The target is a hydrogenase maturation factor from Caballeronia, possibly a single domain of the protein. Its sequence is: MKRTYAYRGFSIVVETDAAIESSRKTTVGSTDGYFAIVQIATLEGEPITSPVRLTAFGERPFATEADTLMAGHSAGQRIIEDVLNADRDGQSDARK

The binder is a nanobody, numbered sequentially along its chain rather than by antibody convention. It starts as: EVQLQASGGGLVQAGGSLRLSCAASRSIFRNLPRGWYRQAPGKQRELVASITSDGSTNYPDSVKGRFAISRDNAENTVYLQMNSLKPEDTAVYYCNTRFDDGVSFWGQGTQVTVSS

Predicted structure:
């Protein structure tokens, strides 16, 4: 599943990736959960970061696709805040 | 540019040593806890070393005394020194960074192969 979110002049692209580690018992709806793949792009769709893979605590997959999308959206916002901070730091003398 | 890149893997004979590096390309990884994990074919990914923001380290018994994690905050890089390598250490090695909300960011892995 793939969702795109707008945030502070960027697009957050979140893709869910099913965690299927138990290959011999894979059936519809029997995944071990999901990982998020997050990439930041311009509003025109041009990527500005490499894709980043996310897990829940430690190496665990997120339990549901909804949790995965929410975590990816939140992580995307944190990345964008860091990008905007780095831009200010590169031009920071104008601020103080 | 949010990247965690593990490197330094390769083929080494049992009893040998390797040093892995994991460079982080963005400030969001600065001063966060870092870890090294490994995954052998058919096994779950397992922790092999962690280091806190203040430099405290932790290792499972399977590698304690043989592996050492360190960090260089100026270069935003963590290292894994692996000594006395055994064939059982053969795996793809991954590094990560953990945020305080529990979400972990993962880099691409590097293959380590230890032959007898």
């Amino acid at each position: 599943m793939k969702r795109t979110y707008a945030y502070r002049g960027f697009s957050i692209v979140v893709e869910t990736d099913a965690a299927i580690e138990s290959s011999r018992k894979t059936t519809v709806g029997s995944t071990d959960g999901y990982f998020a793949i997050v990439q930041i792009a311009t509003l025109e769709g041009e990527p500005i970061t490499s894709p980043v893979r996310l897990t829940a605590f430690g190496e665990r997959p997120f339990a549901t696709e909804a949790d995965t999308l929410m975590a990816g959206h939140s992580a995307g916002q944190r990345i964008i805040e860091d990008v905007l901070n780095a831009d200010r730091d590169g031009q920071s003398d104008a601020r103080k | 540019e949010v990247q965690l890149q593990a490197s330094g893997g390769g083929l080494v004979q049992a009893g040998g040593s390797l040093r892995l590096s994991c460079a982080a390309s963005r400030s969001i990884f600065r001063n966060l806890p870092r870890g090294w994990y490994r995954q052998a074919p058919g096994k779950q990914r397992e922790l092999v070393a962690s280091i806190t923001s203040d430099g405290s380290t932790n290792y499972p018994d399977s590698v304690k005394g043989r592996f050492a994690i360190s960090r260089d905050n100026a270069e935003n890089t963590v290292y894994l020194q692996m000594n006395s390598l055994k064939p059982e250490d053969t795996a793809v090695y991954y590094c990560n960074t953990r945020f305080d909300d529990g979400v972990s960011f993962w880099g691409q892995g590097t293959q380590v192969t230890v032959s007898s």

The site on the target comprises a strand from Val52 to Ala56, a loop bearing Phe57, Gly58, Glu59 and Phe62, and a helical face from Ala71 to Val83. The binder's CDR3 and adjoining Trp106 pair with the strand and loop through backbone hydrogen bonds, while CDR3 and CDR1 also reach the helix. All structures and outcomes below come from computational prediction, not from experiment.

## Val103Ile

The CDR3 replacement Val103Ile is predicted to leave the interaction essentially unchanged. Like valine, isoleucine packs against the target's Leu54 and Phe62, and it also reaches Ala71. Elsewhere, the binder's Ser104 gains a hydrogen bond to target Glu59, while its Val2 loses contact with target Val52. Either branched hydrophobic residue appears to fit, and the starting design remains the current lead.

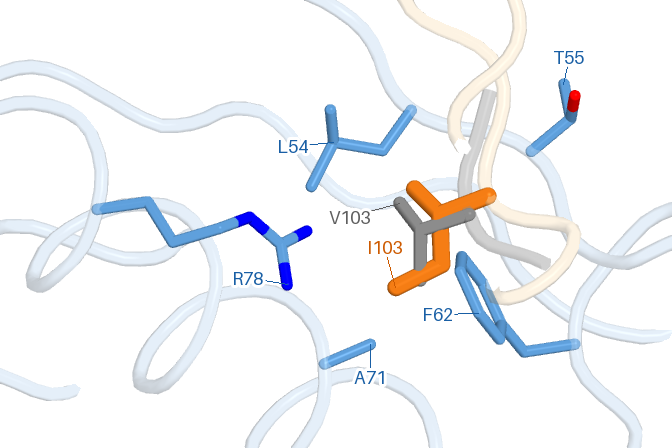
Val103Ile near target Leu54, Phe62 and Ala71, with the old side chain gray, the new one orange and target residues blue. Here and below, any dashes link polar atoms that lie close in one sampled model; the text counts only contacts that most of the models share.

## Gly102Trp and Phe105Tyr

Next to the current lead, the mutant with Gly102Trp and Phe105Tyr is predicted to bind worse. In CDR3, Gly102 makes a backbone hydrogen bond with target Phe57, and Phe105 rests on target Val52, Leu54 and Ala75. The mutant has no reliable pose and is dropped. Bulk at 102 or a hydroxyl on a nonpolar surface could be responsible.

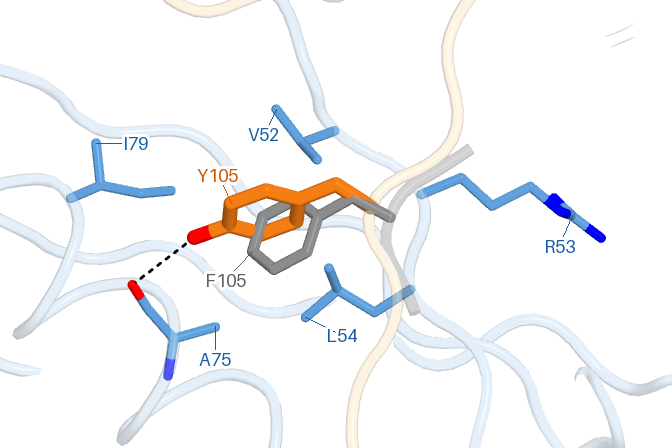
Phe105Tyr near target Val52, Leu54, Ala75 and Ile79.

## Arg98Met

Arg98Met, in CDR3, renders the binder more potent in predicted binding. Both side chains pack against target Phe57, so the contacts alone do not explain the gain, although an uncharged, flexible chain may suit this aromatic surface better. This mutant becomes the current lead.

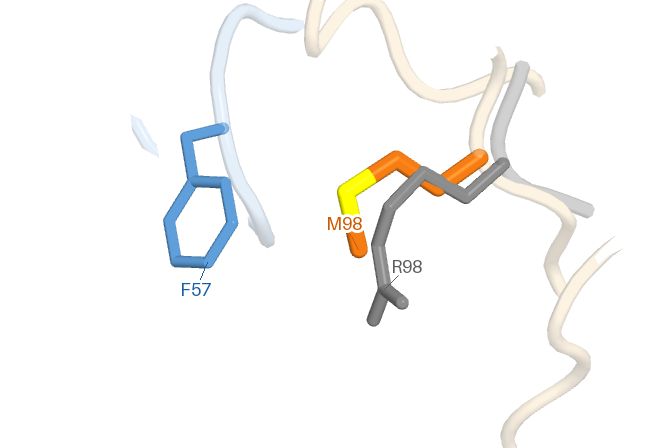
Arg98Met beside target Phe57.

## Asp101Tyr

Asp101Tyr yields a binder expected to grip the target far less firmly than the current lead. The CDR3 aspartate forms a salt bridge with target Arg78, which tyrosine cannot reproduce. The mutant cannot be placed with confidence, so lost charge and added bulk are both possible causes. Asp101 stays.

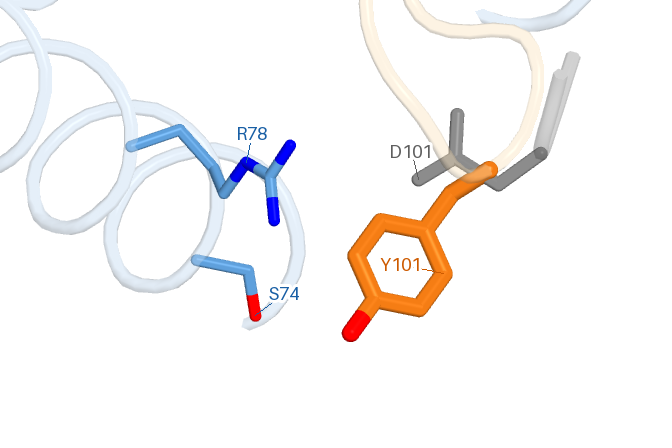
Asp101Tyr near target Ser74 and Arg78.

## Ile28Leu and Phe99Met

After Ile28Leu and Phe99Met, predicted binding improves. In CDR1, leucine preserves the packing on target Ile79 and Asp82 and adds a hydrogen bond from its backbone to Asp82. In CDR3, methionine only grazes target Arg78, against which phenylalanine packs. The binder's Glu1 also loses a hydrogen bond to target Ser50. Neither replacement can be credited alone, and both are carried forward.

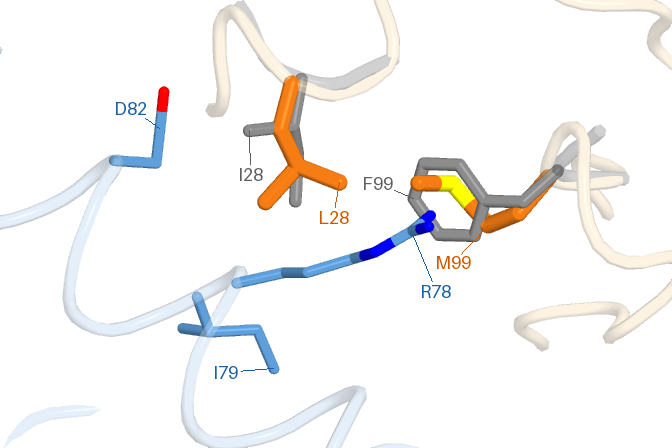
Ile28Leu and Phe99Met near target Arg78, Ile79 and Asp82.

## Met98Arg, Met99Leu and Ser104Asp

Together, Met98Arg, Met99Leu and Ser104Asp greatly weaken the predicted interaction. In the current lead, Met98 lies against target Phe57, Met99 skims target Arg78, and Ser104 hydrogen bonds to the backbone of target Thr55 and Gly58. No dependable pose emerges, and the mutant is discarded. Restoring arginine undoes an earlier gain, but all three replacements may contribute.

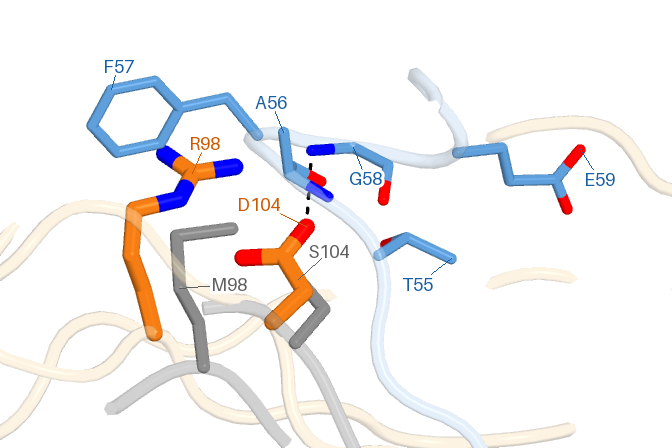
Met98Arg and Ser104Asp beside target residues Thr55 to Glu59.

## Leu28Asp and Gly102Phe

With Leu28Asp and Gly102Phe, the mutant is predicted to bind far worse than the current lead. Its pose is uncertain, and it is set aside. Aspartate would put a negative charge where leucine packs on target Ile79 and the acidic Asp82. Phenylalanine might crowd the backbone pairing between binder Gly102 and target Phe57.

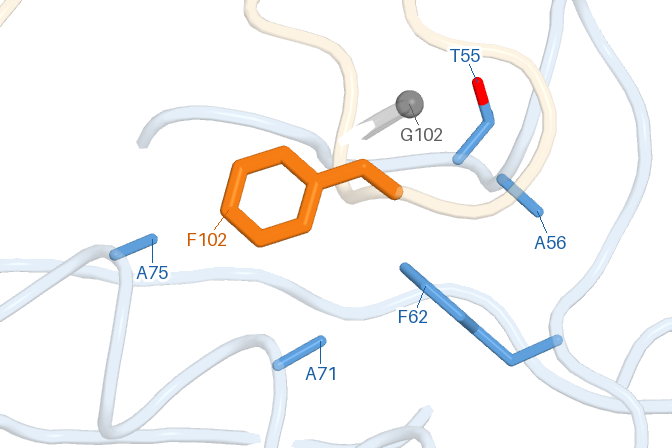
Gly102Phe, overlaid on the earlier design's pose, near target Thr55, Ala56, Phe62, Ala71 and Ala75.

## Ser104Tyr

Ser104Tyr lowers the binder's predicted potency. Tyrosine keeps the backbone pairing with target Thr55 and packs on Phe57 and Gly58, but gives up serine's hydrogen bond to the Gly58 backbone. A small polar group seems to suit this loop better than a ring does, and serine is retained.

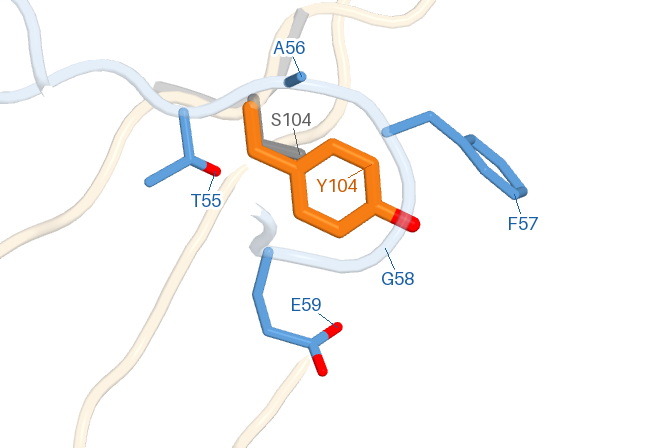
Ser104Tyr beside target residues Thr55 to Glu59.

## Leu28Ile, Pro33Ala and Phe105Trp

Leu28Ile, Pro33Ala and Phe105Trp give a binder expected to grip more firmly than the current lead. The restored Ile28 packs only on target Asp82, without leucine's backbone hydrogen bond, and CDR1 position 33 has no stable contact before or after. Trp105 meets the same target residues as phenylalanine in the current lead: Val52, Leu54, Ala75 and Ile79. Its larger ring may cover them more fully, though that effect is not isolated. All three replacements are kept.

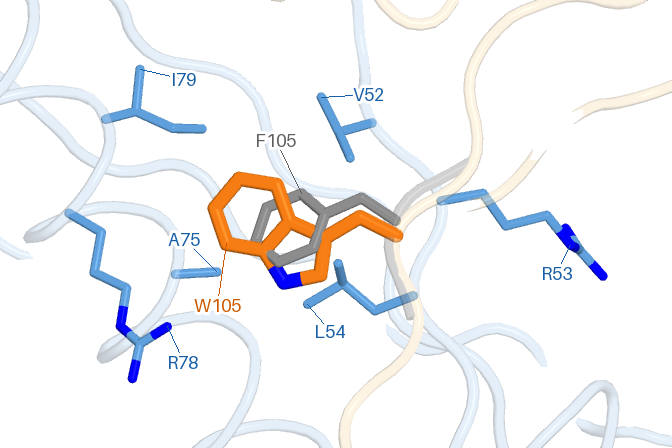
Phe105Trp among target Val52, Leu54, Ala75 and Ile79.

## Asp100Lys

Following Asp100Lys, predicted binding is reduced. The CDR3 aspartate forms a salt bridge with target Arg78, whereas lysine finds no lasting partner. The binder's Val2 also leaves target Val52. A positive charge near the arginine is plausibly unfavorable, and the replacement is rejected.

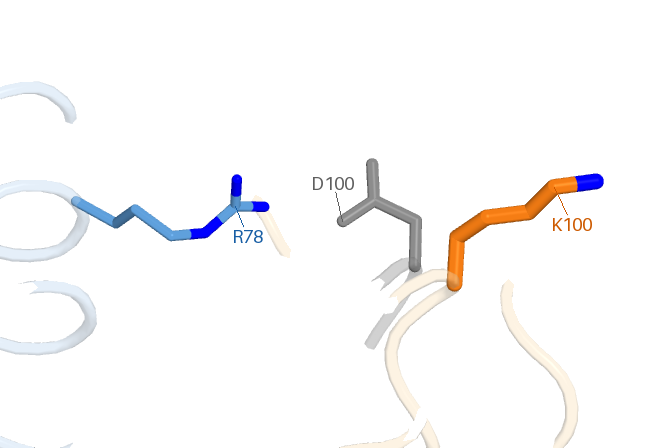
Asp100Lys near target Arg78.

## Ser27Ala, Leu32Gly and Asp54Gly

The binder replacements Ser27Ala, Leu32Gly and Asp54Gly leave the modelled interaction about as strong as before. Alanine removes a CDR1 hydrogen bond to target Asp82, suggesting that this bond is dispensable. Binder positions 32, in CDR1, and 54, in CDR2, make no consistent target contact in either form. The current lead stands.

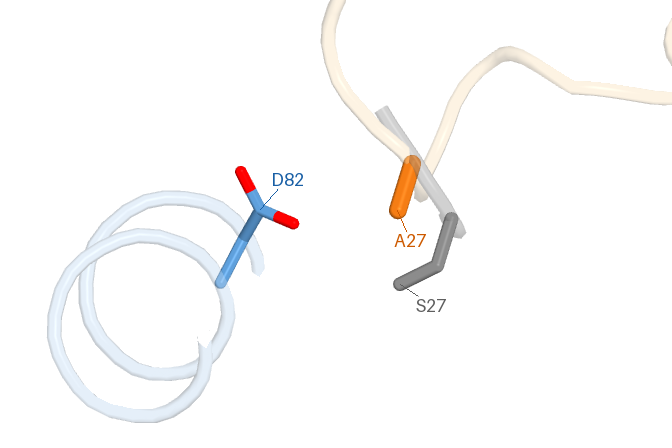
Ser27Ala beside target Asp82.

## Arg26Pro, Gly102Ser and Ser104Arg

Against the current lead, the mutant with Arg26Pro, Gly102Ser and Ser104Arg is predicted to bind far worse. Proline cannot make the salt bridge that CDR1 Arg26 now forms with target Asp82. The other replacements enlarge Gly102, now only brushing target Ala56 and Phe57, and the hydrogen-bonding Ser104. Without a trustworthy pose the cause remains open, and none is adopted.

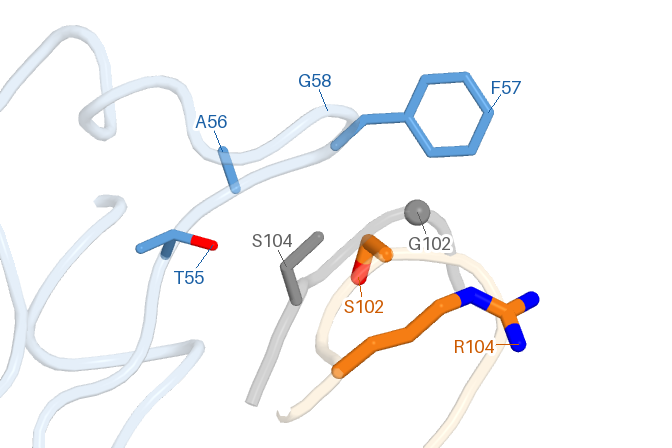
Gly102Ser and Ser104Arg beside target residues Thr55 to Gly58.

## Ser104Asp

Ser104Asp alone makes the binder less potent in predicted binding. Pairing with the target's Thr55 backbone survives, but the hydrogen bond to Gly58 does not. The binder's Arg26 loses its packing and salt bridge with target Asp82, which bonds to binder Ser25 instead, and Val2 loses target Val52. An acid may be unwelcome near target Glu59, so serine stays.

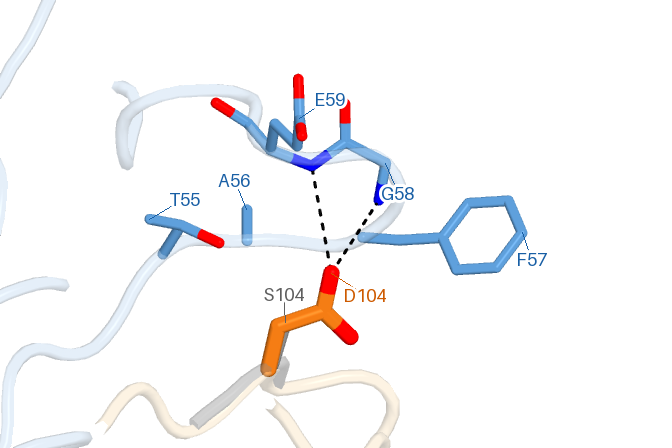
Ser104Asp beside target residues Thr55 to Glu59.

## Asp101Asn and Ser104Asp

Asp101Asn with Ser104Asp yields a far weaker predicted grip than the current lead has. The mutant lacks a credible pose and is abandoned. Asp101 only just reaches target Arg78 in the current lead, yet the loss exceeds that from Ser104Asp alone, suggesting that its charge still matters.

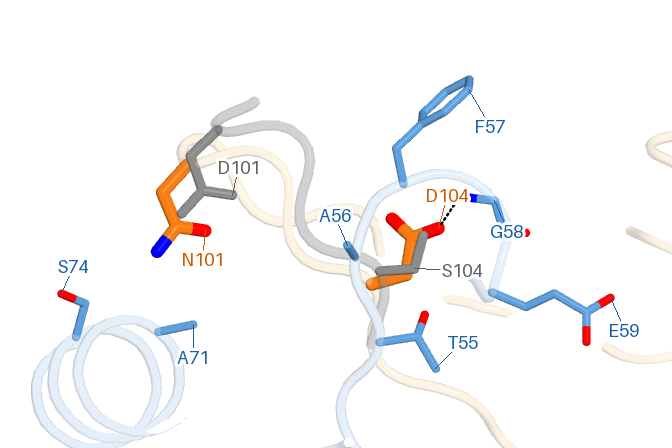
Asp101Asn and Ser104Asp near target residues Thr55 to Glu59, Ala71 and Ser74.

## Asp100Pro and Ser104Asp

After Asp100Pro and Ser104Asp, predicted binding falls sharply. Proline gives up the salt bridge to target Arg78, while Asp104 here keeps the hydrogen bonds to target Thr55 and Gly58. Those bonds are evidently not enough to make aspartate a substitute for serine. The pair fares worse than Ser104Asp alone and is not retained.

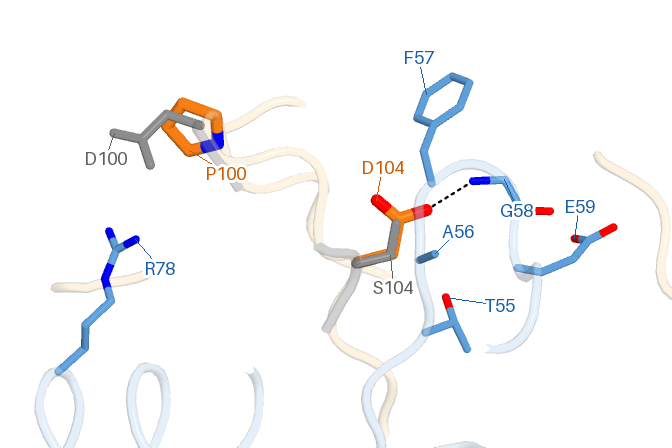
Asp100Pro and Ser104Asp near target residues Thr55 to Glu59 and Arg78.

## Ser27Leu and Ser104Arg

Ser27Leu and Ser104Arg together weaken the computed interaction substantially. Leu27 packs on target Asp82 instead of hydrogen bonding to it. Arg104 keeps the pairing with target Thr55 and lies against Glu59, but loses the bond to Gly58. The binder's Tyr37 gains a hydrogen bond to Glu59, while its Val2 and Ile28 lose target Val52 and Asp82, respectively. Either larger side chain might shift the binder, and neither is kept.

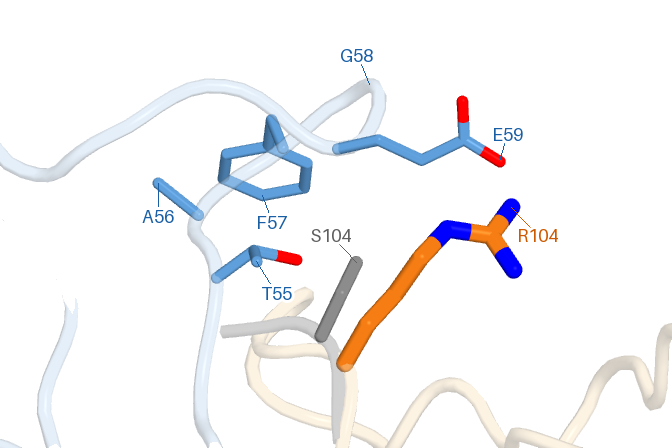
Ser104Arg beside target residues Thr55 to Glu59.

## Ser27Ala, Leu32Gly and Asp100Pro

Relative to the current lead, the mutant with Ser27Ala, Leu32Gly and Asp100Pro is predicted to bind better. Ala27 loses the hydrogen bond to target Asp82, Gly32 has no stable contact, and Pro100 forfeits the salt bridge to target Arg78. Meanwhile, the binder's Met98 gains packing on target Gly58, and Ser104 gains a hydrogen bond to the target's Ala56 backbone.

The two CDR1 replacements were neutral alongside Asp54Gly, which hints that proline helps by shaping CDR3. Any benefit depends on context, given its poor showing with Ser104Asp. All three are carried forward.

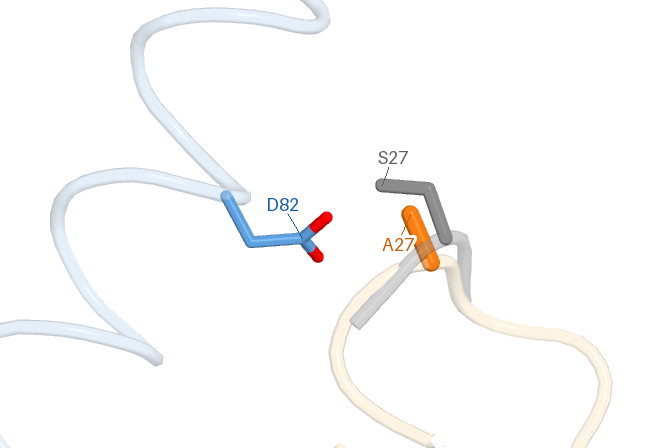
Ser27Ala beside target Asp82.

## The resulting design

This last mutant is the best overall, with a confidently modelled interface and far better predicted binding than the start. It carries Ser27Ala, Leu32Gly, Pro33Ala, Arg98Met, Phe99Met, Asp100Pro and Phe105Trp, and its sequence is: EVQLQASGGGLVQAGGSLRLSCAASRAIFRNGARGWYRQAPGKQRELVASITSDGSTNYPDSVKGRFAISRDNAENTVYLQMNSLKPEDTAVYYCNTMMPDGVSWWGQGTQVTVSS

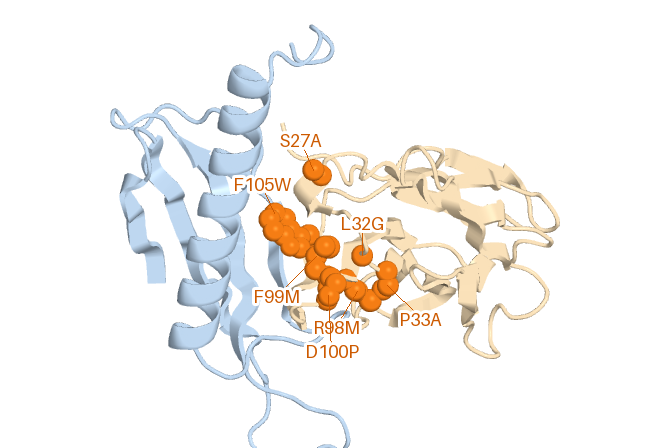
The final complex, with the target pale blue, the binder pale orange and side chains that differ from the start as orange spheres.

## What the target asks of a binder

The predictions favor a binder whose Gly102, Ser104 and Trp106 pair with the backbone of target Phe57, Thr55 and Arg53, respectively. Hydrophobic side chains support this pairing: methionine at 98 on target Phe57, valine or isoleucine at 103 on Leu54 and Phe62, and a large aromatic, here tryptophan, at 105 on Val52, Leu54, Ala75 and Ile79. Along the helix, the favored design pairs binder Asp101 with target Arg78 and binder Arg26 with target Asp82, with a branched hydrophobic residue at 28. The hydrogen bond from binder position 27 and the salt bridge from 100 appear expendable.

The predictions disfavor lysine at binder position 100, replacement of Asp101, and bulky or charged residues at 104. Every mutant that enlarges Gly102 also fares poorly, although always alongside other replacements, so glycine remains the safer choice.